# Designing a minibinder against a plasmid stabilization protein

The target is a plasmid stabilization protein from Burkholderiaceae.

Target sequence: MKSVILGPAKSDLQDLRRYIINKFGNKTWLETRSKIQQSIKQVEDFPLKGSNPPELIDFQPTKYYQVISGMNRIIYQIANDTIYIHIISDTRRDLKAILAKRLLRT

Starting binder sequence: MDEIFARAEEYAARLDSADLSPREARRAYREMKRVVRAYLRENGLDENDEEAIDQVMTPVWLALIDKAPNPEADDDDQ

Folding the sequences together gives this model.
Amino acid sequence: MKSVILGPAKSDLQDLRRYIINKFGNKTWLETRSKIQQSIKQVEDFPLKGSNPPELIDFQPTKYYQVISGMNRIIYQIANDTIYIHIISDTRRDLKAILAKRLLRT
Amino acid sequence: MDEIFARAEEYAARLDSADLSPREARRAYREMKRVVRAYLRENGLDENDEEAIDQVMTPVWLALIDKAPNPEADDDDQ
Repeated sequence: MKSVILGPAKSDLQDLRRYIINKFGNKTWLETRSKIQQSIKQVEDFPLKGSNPPELIDFQPTKYYQVISGMNRIIYQIANDTIYIHIISDTRRDLKAILAKRLLRT
Repeated sequence: MDEIFARAEEYAARLDSADLSPREARRAYREMKRVVRAYLRENGLDENDEEAIDQVMTPVWLALIDKAPNPEADDDDQ
């Protein structure tokens, strides 16, 4: 199955890159990018191995999946034989706040 | 479609090791996107299927994120 990184998730990656380079340096960013890329490939190979994010169970209990990639997580949806990557964020960040900003404000 | 996915991954690997300016990175993104559209057209597929194009372009975008802050921008001011 093939994936699409949606615009908001592309912005997430650019924000993450700036944060990690500034705080930890370029080597750490390249390792992080490599882990995220590997995680995306694993999701493409095994889309149903992800778990449902507990923060979203009350809103969309089976629509979204997550996988952990180092200190980050990738939130995705499967539709029409395609993986849509919605969020890429540090696991310590409040997913409910990100969700309110992206999905509930429309 | 396996062929164009493999070409995109090979192209991305070459870009990742290249020394590109932001302008050159944005040009490389647009040029590969044009190649993908041509492939779709030549194989009787919808060349305007932006989702299919984005699927193919993912490894290219990831390689170019380190070269330009917004590799898919049409304009350096964006």

All structures and outcomes here are computed predictions, with no laboratory measurement behind them.

## The binder's third helix

Trial 1. Binder Gln55 lies against target Lys2 and Val4 and hydrogen-bonds to Thr82, while binder Ile65 touches target Leu13 and Gln14. Do Q55K and I65K together weaken predicted binding?

Result: Yes, greatly, and the binder can no longer be placed reliably. Added positive charge probably suits this lysine- and arginine-rich surface poorly, though neither substitution is tested alone. The starting design remains the parent sequence, on which the next trial builds.

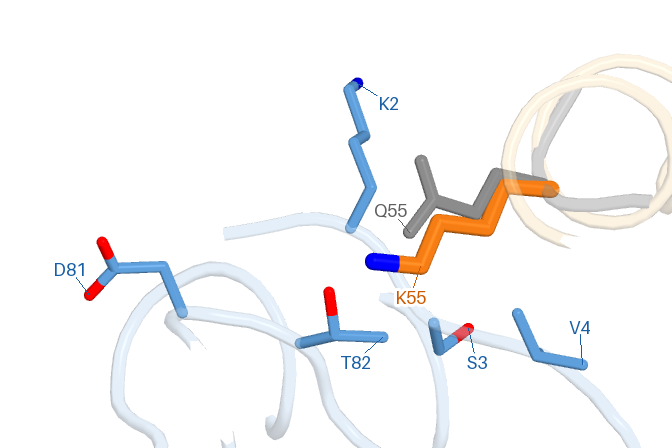
Q55K overlaid on the parent pose near target Lys2, Ser3, Val4 and Thr82, with the old side chain gray, the new orange and target residues blue. Each close-up shows one of several predicted models, with close polar atoms joined by dashes; some don't hold up in repeat predictions, and the text doesn't count them.

Trial 2. Binder Trp61 rests on target Lys10, Leu13 and Gln14. Would the W61Y variant be expected to bind better or worse than the parent sequence?

Result: Neither; predicted binding is about the same, and Trp61 stays. Tyrosine keeps the Lys10 contact and hydrogen-bonds to Gln14 but leaves Leu13. Gains and losses, here and at neighboring positions, appear to balance.

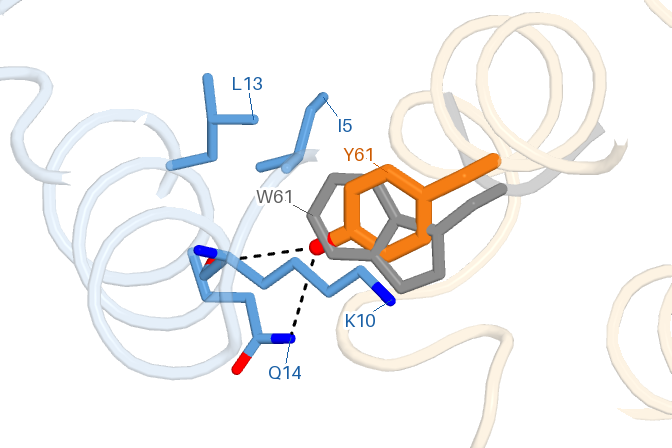
W61Y beside target Ile5, Lys10, Leu13 and Gln14.

Trial 3. Binder Ala63 grazes target Arg33, while binder Asp66 forms salt bridges with target Arg17 and Arg33 and a hydrogen bond with Trp29. Do A63K and D66V impair predicted binding?

Result: Yes, and both are discarded. Val66 touches target Leu30 and Arg33 but cannot form salt bridges, and Lys63 meets target Gln37 while bringing positive charge near Arg33. Either change could outweigh the contacts gained elsewhere.

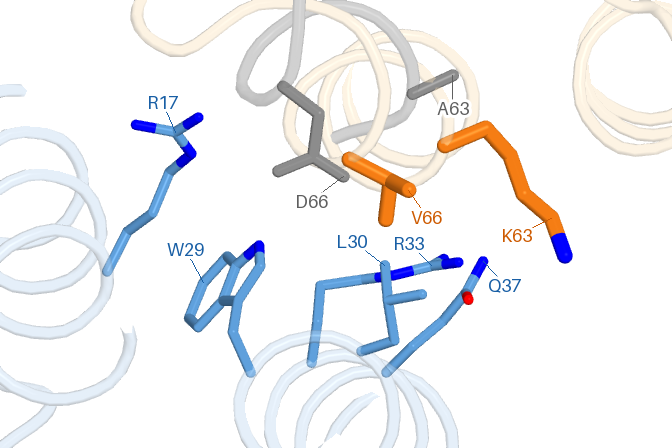
A63K and D66V with target Arg17, Trp29, Leu30, Arg33 and Gln37.

Trial 4. D66P replaces the same arginine-paired aspartate on its own. In which direction, if any, does predicted binding move?

Result: Downward, with no dependable bound arrangement, so Asp66 stays. Proline removes the negative charge and tends to disrupt helices, and both effects may contribute.

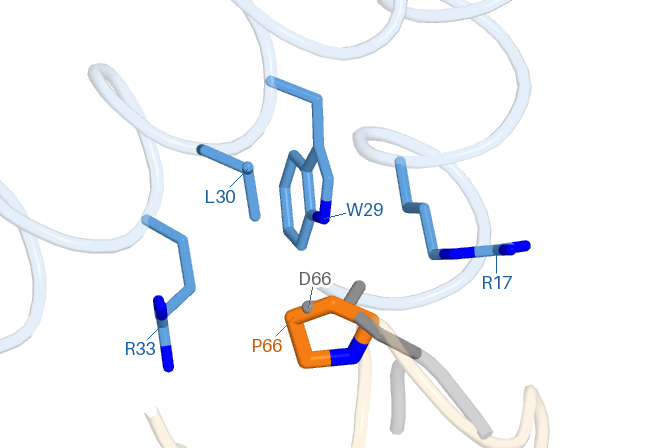
D66P with target Arg17, Trp29, Leu30 and Arg33.

Trial 5. Binder Gln55 contacts target Lys2, Val4 and Thr82, and binder Asp66 contacts target Arg17, Trp29 and Arg33. Do Q55D and D66E make a weaker binder in the prediction?

Result: Yes, much weaker, and the pair is dropped. No reliable complex emerges. Glutamate may be too long for the aspartate's site despite keeping its charge, or the shorter residue at 55 may lose packing; this trial cannot separate them.

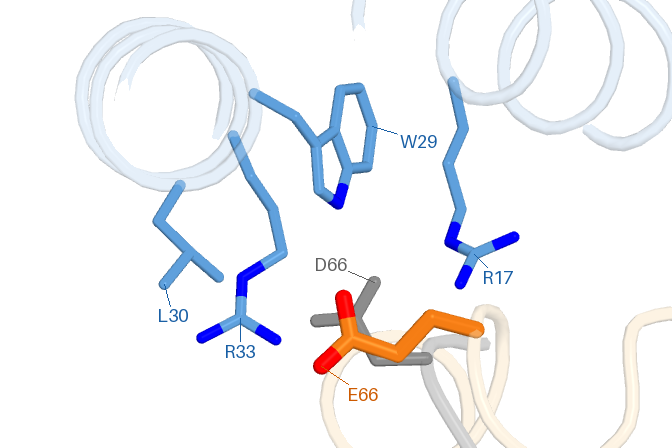
D66E overlaid on the parent pose near target Arg17, Trp29, Leu30 and Arg33.

Trial 6. Binder Trp61 touches target Lys10, Leu13 and Gln14, and Glu72, in the binder loop after the third helix, forms a salt bridge with that lysine. Would W61Y with E72Y be expected to bind better or worse?

Result: Worse than the parent sequence, which is retained. Both tyrosines touch Lys10, and Tyr61 hydrogen-bonds to its backbone, but the salt bridge is gone. Since W61Y alone is neutral, losing the glutamate is the likelier cause.

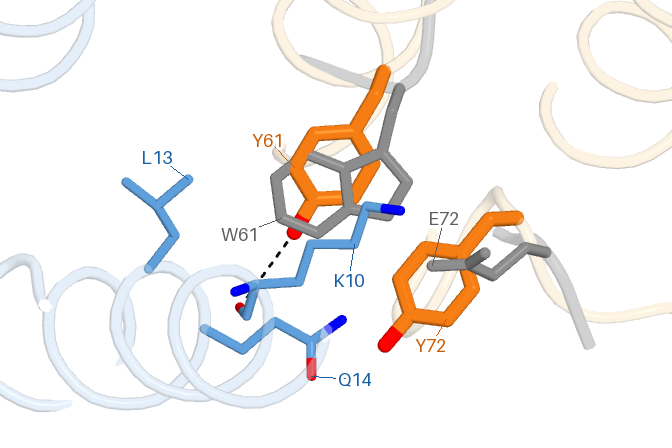
W61Y and E72Y beside target Lys10, Leu13 and Gln14.

## The middle of the interface and the adjoining loop

Trial 7. Leu62, in the binder's third helix, touches only target Gln37. Does L62F impair predicted binding?

Result: No, it improves it, and L62F enters the parent sequence. Phenylalanine reaches target Ile5, Leu13, Arg33, Ile36, Gln37 and Ile40, with a backbone hydrogen bond to Arg33. The larger ring seems to fill a mostly hydrophobic pocket that leucine leaves partly empty. Binder Asn70 also gains a hydrogen bond to target Gln14.

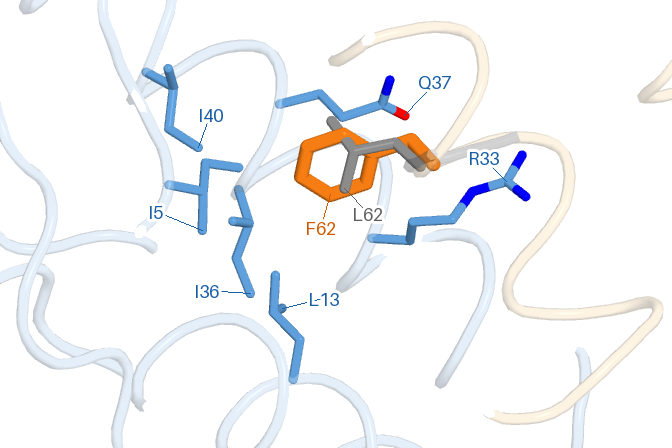
L62F among target Ile5, Leu13, Arg33, Ile36, Gln37 and Ile40.

Trial 8. Phe5, in the binder's first helix, leans on target Lys2, and binder Phe62 occupies the pocket. Which way, if at all, do F5M and F62L shift predicted binding?

Result: Downward, so neither is kept. Met5 still touches Lys2, but Leu62 reaches only target Ile5 and Gln37. Undoing the previous gain could explain the decline, leaving the effect of F5M unknown.

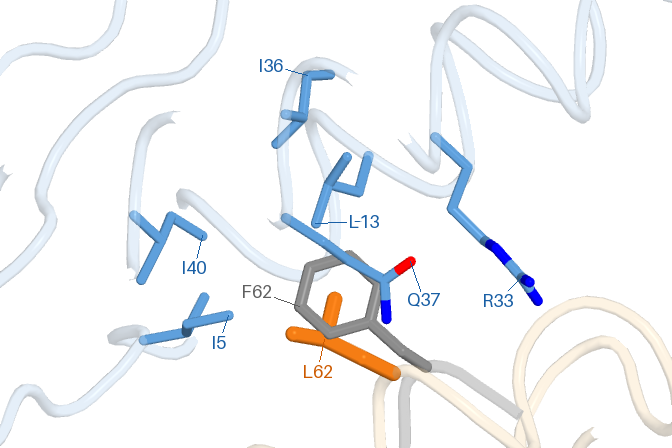
F62L among target Ile5, Leu13, Arg33, Ile36, Gln37 and Ile40.

Trial 9. Ala68, in the binder's loop, has no consistent contact with the target. Does A68S weaken predicted binding?

Result: No, it is essentially unchanged, and the parent sequence stands. Serine finds no steady partner either. The bond from binder Asn70 to target Gln14 disappears at no evident cost.

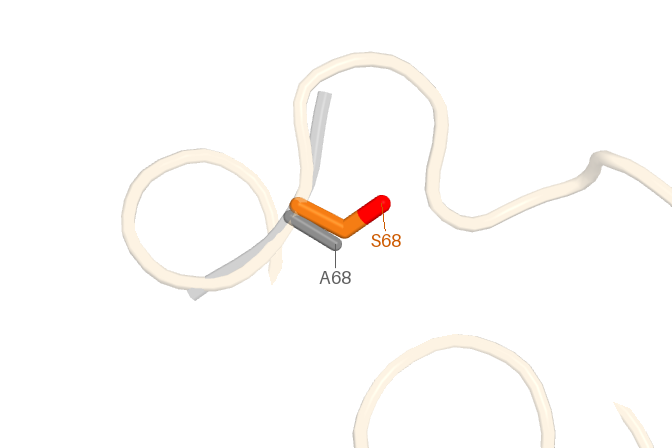
A68S, with no target residue near enough to draw.

Trial 10. Binder Ile65 sits against target Leu13 and Gln14. Would the I65R variant be expected to bind better or worse than the parent sequence?

Result: Far worse, with its placement on the target uncertain, so Ile65 stays. Arginine probably brings an unwelcome charge to a nonpolar contact near target Arg17 and Arg33. That reading also fits trial 1, which includes lysine here.

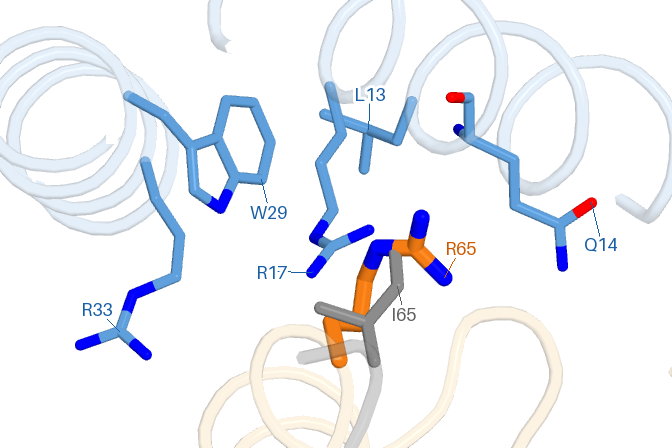
I65R with target Leu13, Gln14, Arg17, Trp29 and Arg33.

Trial 11. Pro69, in the binder's loop, only brushes target Gln14. Does P69A impair predicted binding?

Result: No, it is left intact, though the substitution is not adopted. Ala69 makes a backbone hydrogen bond to Gln14 while binder Asn70 loses its bond there. The proline ring appears dispensable.

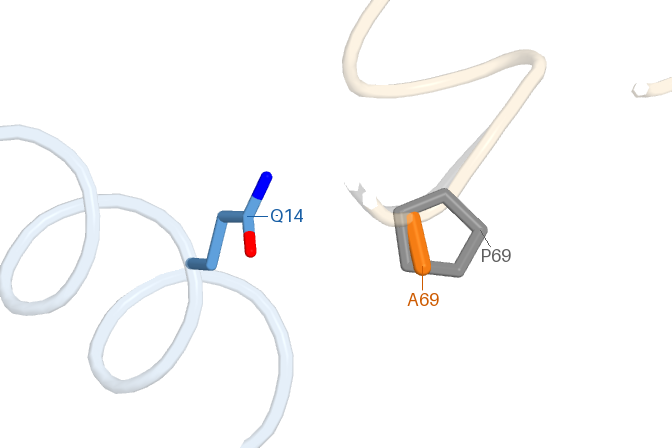
P69A beside target Gln14.

## The target's strands and the neighboring pocket

Trial 12. Asp54, in the binder's third helix, makes marginal contact with target Val4. In which direction, if any, does D54W move predicted binding?

Result: Downward, and it is set aside. Tryptophan lies against target Val4 and Lys10, but binder Glu72 loses its packing and salt bridge with Lys10. The bulky ring may displace a more useful interaction than it supplies.

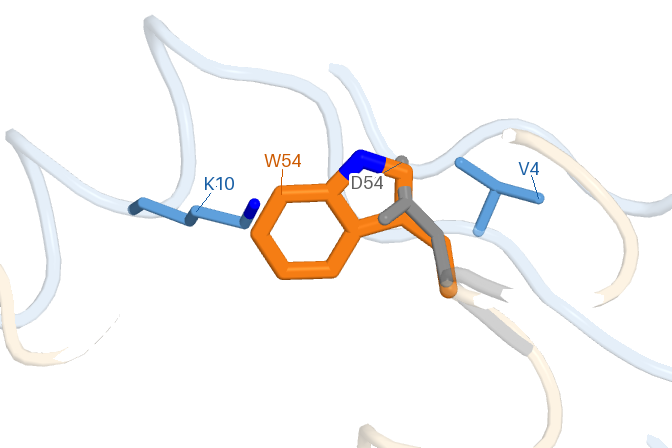
D54W with target Val4 and Lys10.

Trial 13. Binder Phe62 reaches target Ile36 and Ile40 within the pocket, and binder Asn70 hydrogen-bonds to target Gln14. Do F62Y and N70E weaken predicted binding?

Result: Yes, and neither is kept. Tyr62 touches target Ile5, Leu13, Arg33 and Gln37 and hydrogen-bonds to the backbone of the last two, but loses Ile36 and Ile40. Glu70 scarcely reaches Gln14. The hydroxyl may suit the nonpolar pocket poorly, although N70E could contribute.

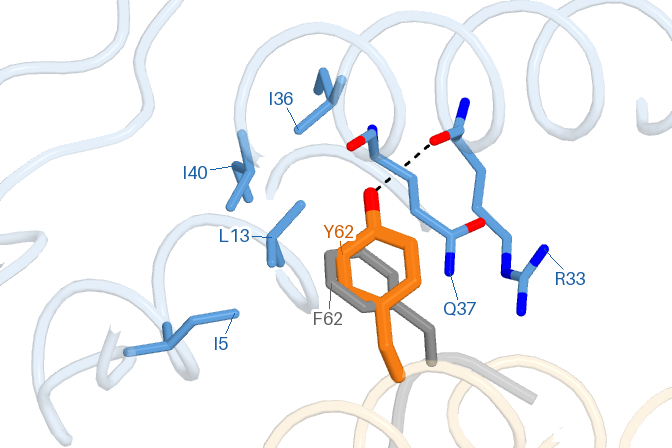
F62Y among target Ile5, Leu13, Arg33, Ile36, Gln37 and Ile40.

Trial 14. Binder Asp54 just skims target Val4, and binder Ala68 has no regular partner. Would D54L with A68S be expected to bind better or worse?

Result: Better, and both join the parent sequence. Leu54 settles against Val4, Ser68 makes no steady contact, and binder Asn70 loses its bond to target Gln14. Because A68S alone is neutral, leucine probably supplies the gain, covering the valine without disturbing the Glu72 salt bridge as tryptophan does.

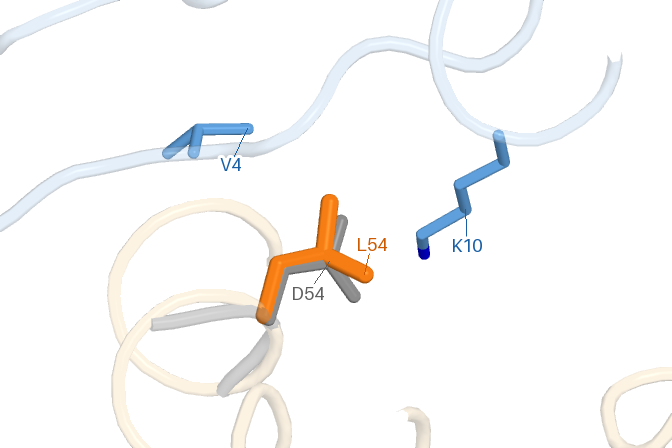
D54L with target Val4 and Lys10.

Trial 15. Binder Gln55 lies against target Lys2 and Val4, and binder Glu72 pairs with target Lys10. Do Q55T and E72Q impair predicted binding?

Result: Yes, so the parent sequence is retained. Thr55 keeps only Lys2, and Gln72 offers Lys10 a hydrogen bond in place of packing and a salt bridge. Shorter reach, lost charge or both may be responsible.

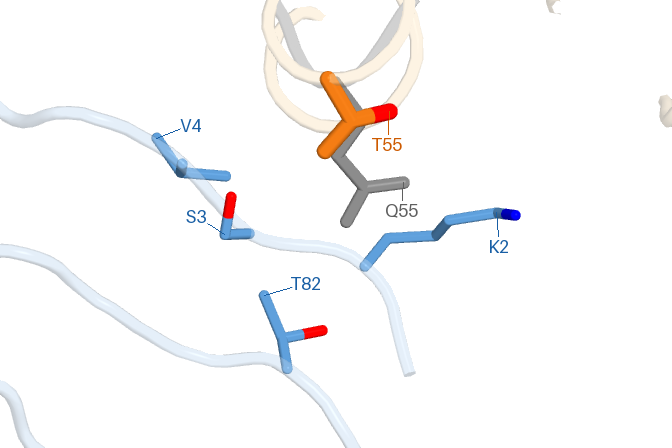
Q55T near target Lys2, Ser3, Val4 and Thr82.

Trial 16. Binder Phe62 fills the pocket around target Ile36 and Ile40, while binder Glu72 holds target Lys10. Which way, if at all, does predicted binding move with F62S and E72Q?

Result: Sharply downward, with no trustworthy bound structure, and both are rejected. Small, polar serine presumably leaves the pocket empty. E72Q also appears in the milder decline of trial 15, which points toward F62S without isolating it.

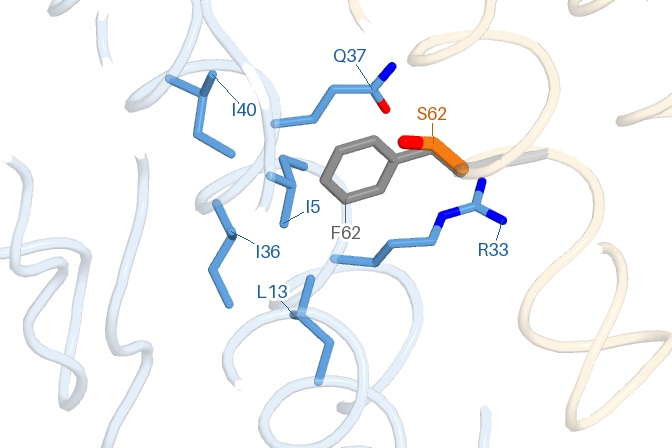
F62S overlaid on the parent pose among target Ile5, Leu13, Arg33, Ile36, Gln37 and Ile40.

## Around target Arg17 and Trp29

Trial 17. Binder Ile65 contacts target Leu13 and Gln14. Does I65M make a weaker binder in the prediction?

Result: No, a stronger one, and I65M is carried forward. Methionine keeps both contacts, extends to target Arg17 and Trp29, and makes a backbone hydrogen bond to Gln14, as binder Ser68 now does too. Its flexible chain probably helps by adding reach without the charge of arginine or lysine.

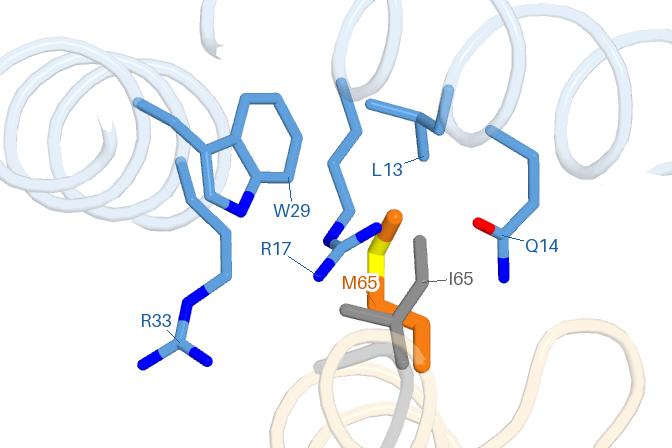
I65M with target Leu13, Gln14, Arg17, Trp29 and Arg33.

Trial 18. Binder Asp66 forms salt bridges with target Arg17 and Arg33, and both touches and hydrogen-bonds to Trp29. Would the D66Q variant be expected to bind better or worse?

Result: Far worse, so Asp66 stays. The binder adopts a different pose, with Gln66 touching and hydrogen-bonding to the target's Lys63. This suggests that the aspartate's salt bridges help set the binder's orientation, which a neutral amide cannot maintain.

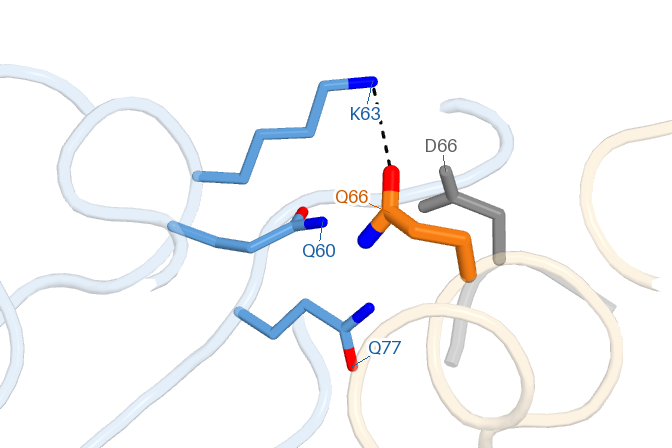
D66Q near target Gln60, Lys63 and Gln77, with the parent binder overlaid on the new pose.

## Around target Tyr84

Trial 19. Glu51, in the binder's third helix, rests on target Val4 and Tyr84 and hydrogen-bonds to the tyrosine. Does E51D impair predicted binding?

Result: No, it stays about the same, and Glu51 is retained. Aspartate preserves these contacts, although binder Gln55 loses touch with Val4. Either acid seems able to serve here.

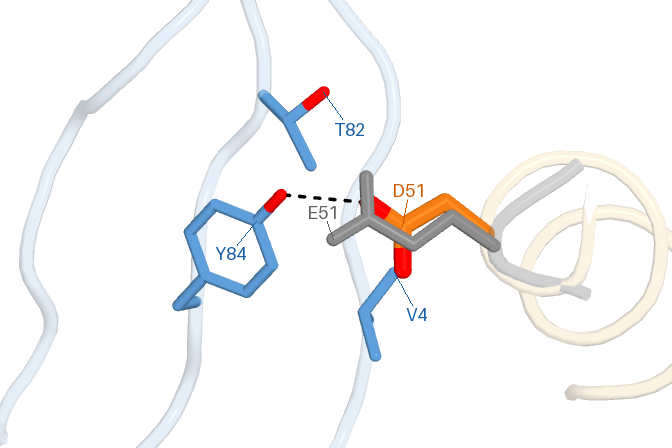
E51D near target Val4, Thr82 and Tyr84.

## The interface as a whole

The best design comes from trial 17, carries D54L, L62F, I65M and A68S, and is predicted to bind far better than the starting design, with a confidently modelled interface.

Final binder sequence: MDEIFARAEEYAARLDSADLSPREARRAYREMKRVVRAYLRENGLDENDEEAILQVMTPVWFALMDKSPNPEADDDDQ

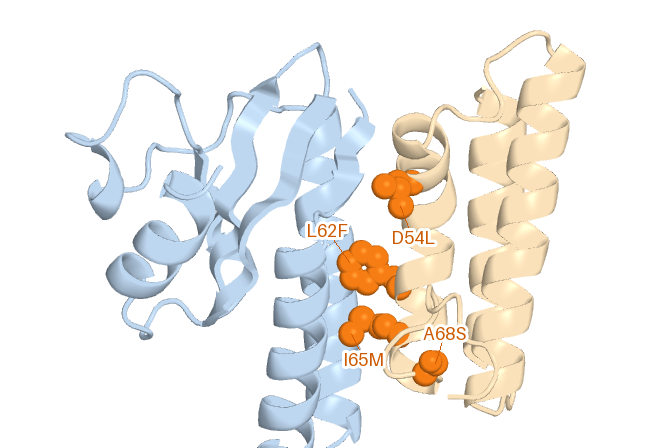
The final complex, with the target pale blue, the binder pale orange and side chains that differ from the start as orange spheres.

The predictions favor a binder helix that presents well-fitted nonpolar side chains: phenylalanine at 62 for the pocket lined by target Ile5, Leu13, Ile36 and Ile40, methionine at 65 reaching target Trp29, and leucine at 54 over target Val4. At binder position 61, tryptophan and tyrosine fare similarly.

They also favor acidic residues facing the target's positive charges, above all binder Asp66 between target Arg17 and Arg33, and probably binder Glu72 beside target Lys10. Binder Gln55 seems worth keeping, though it is only ever changed alongside another residue. Binder position 51 accepts either acid, and loop positions 68 and 69 tolerate the small residues tried.

The predictions argue against positive charge at binder position 65, replacing Asp66, and a bulky ring at 54. At 62 they disfavor leucine and, on the evidence of paired substitutions, the hydroxyl-bearing serine and tyrosine.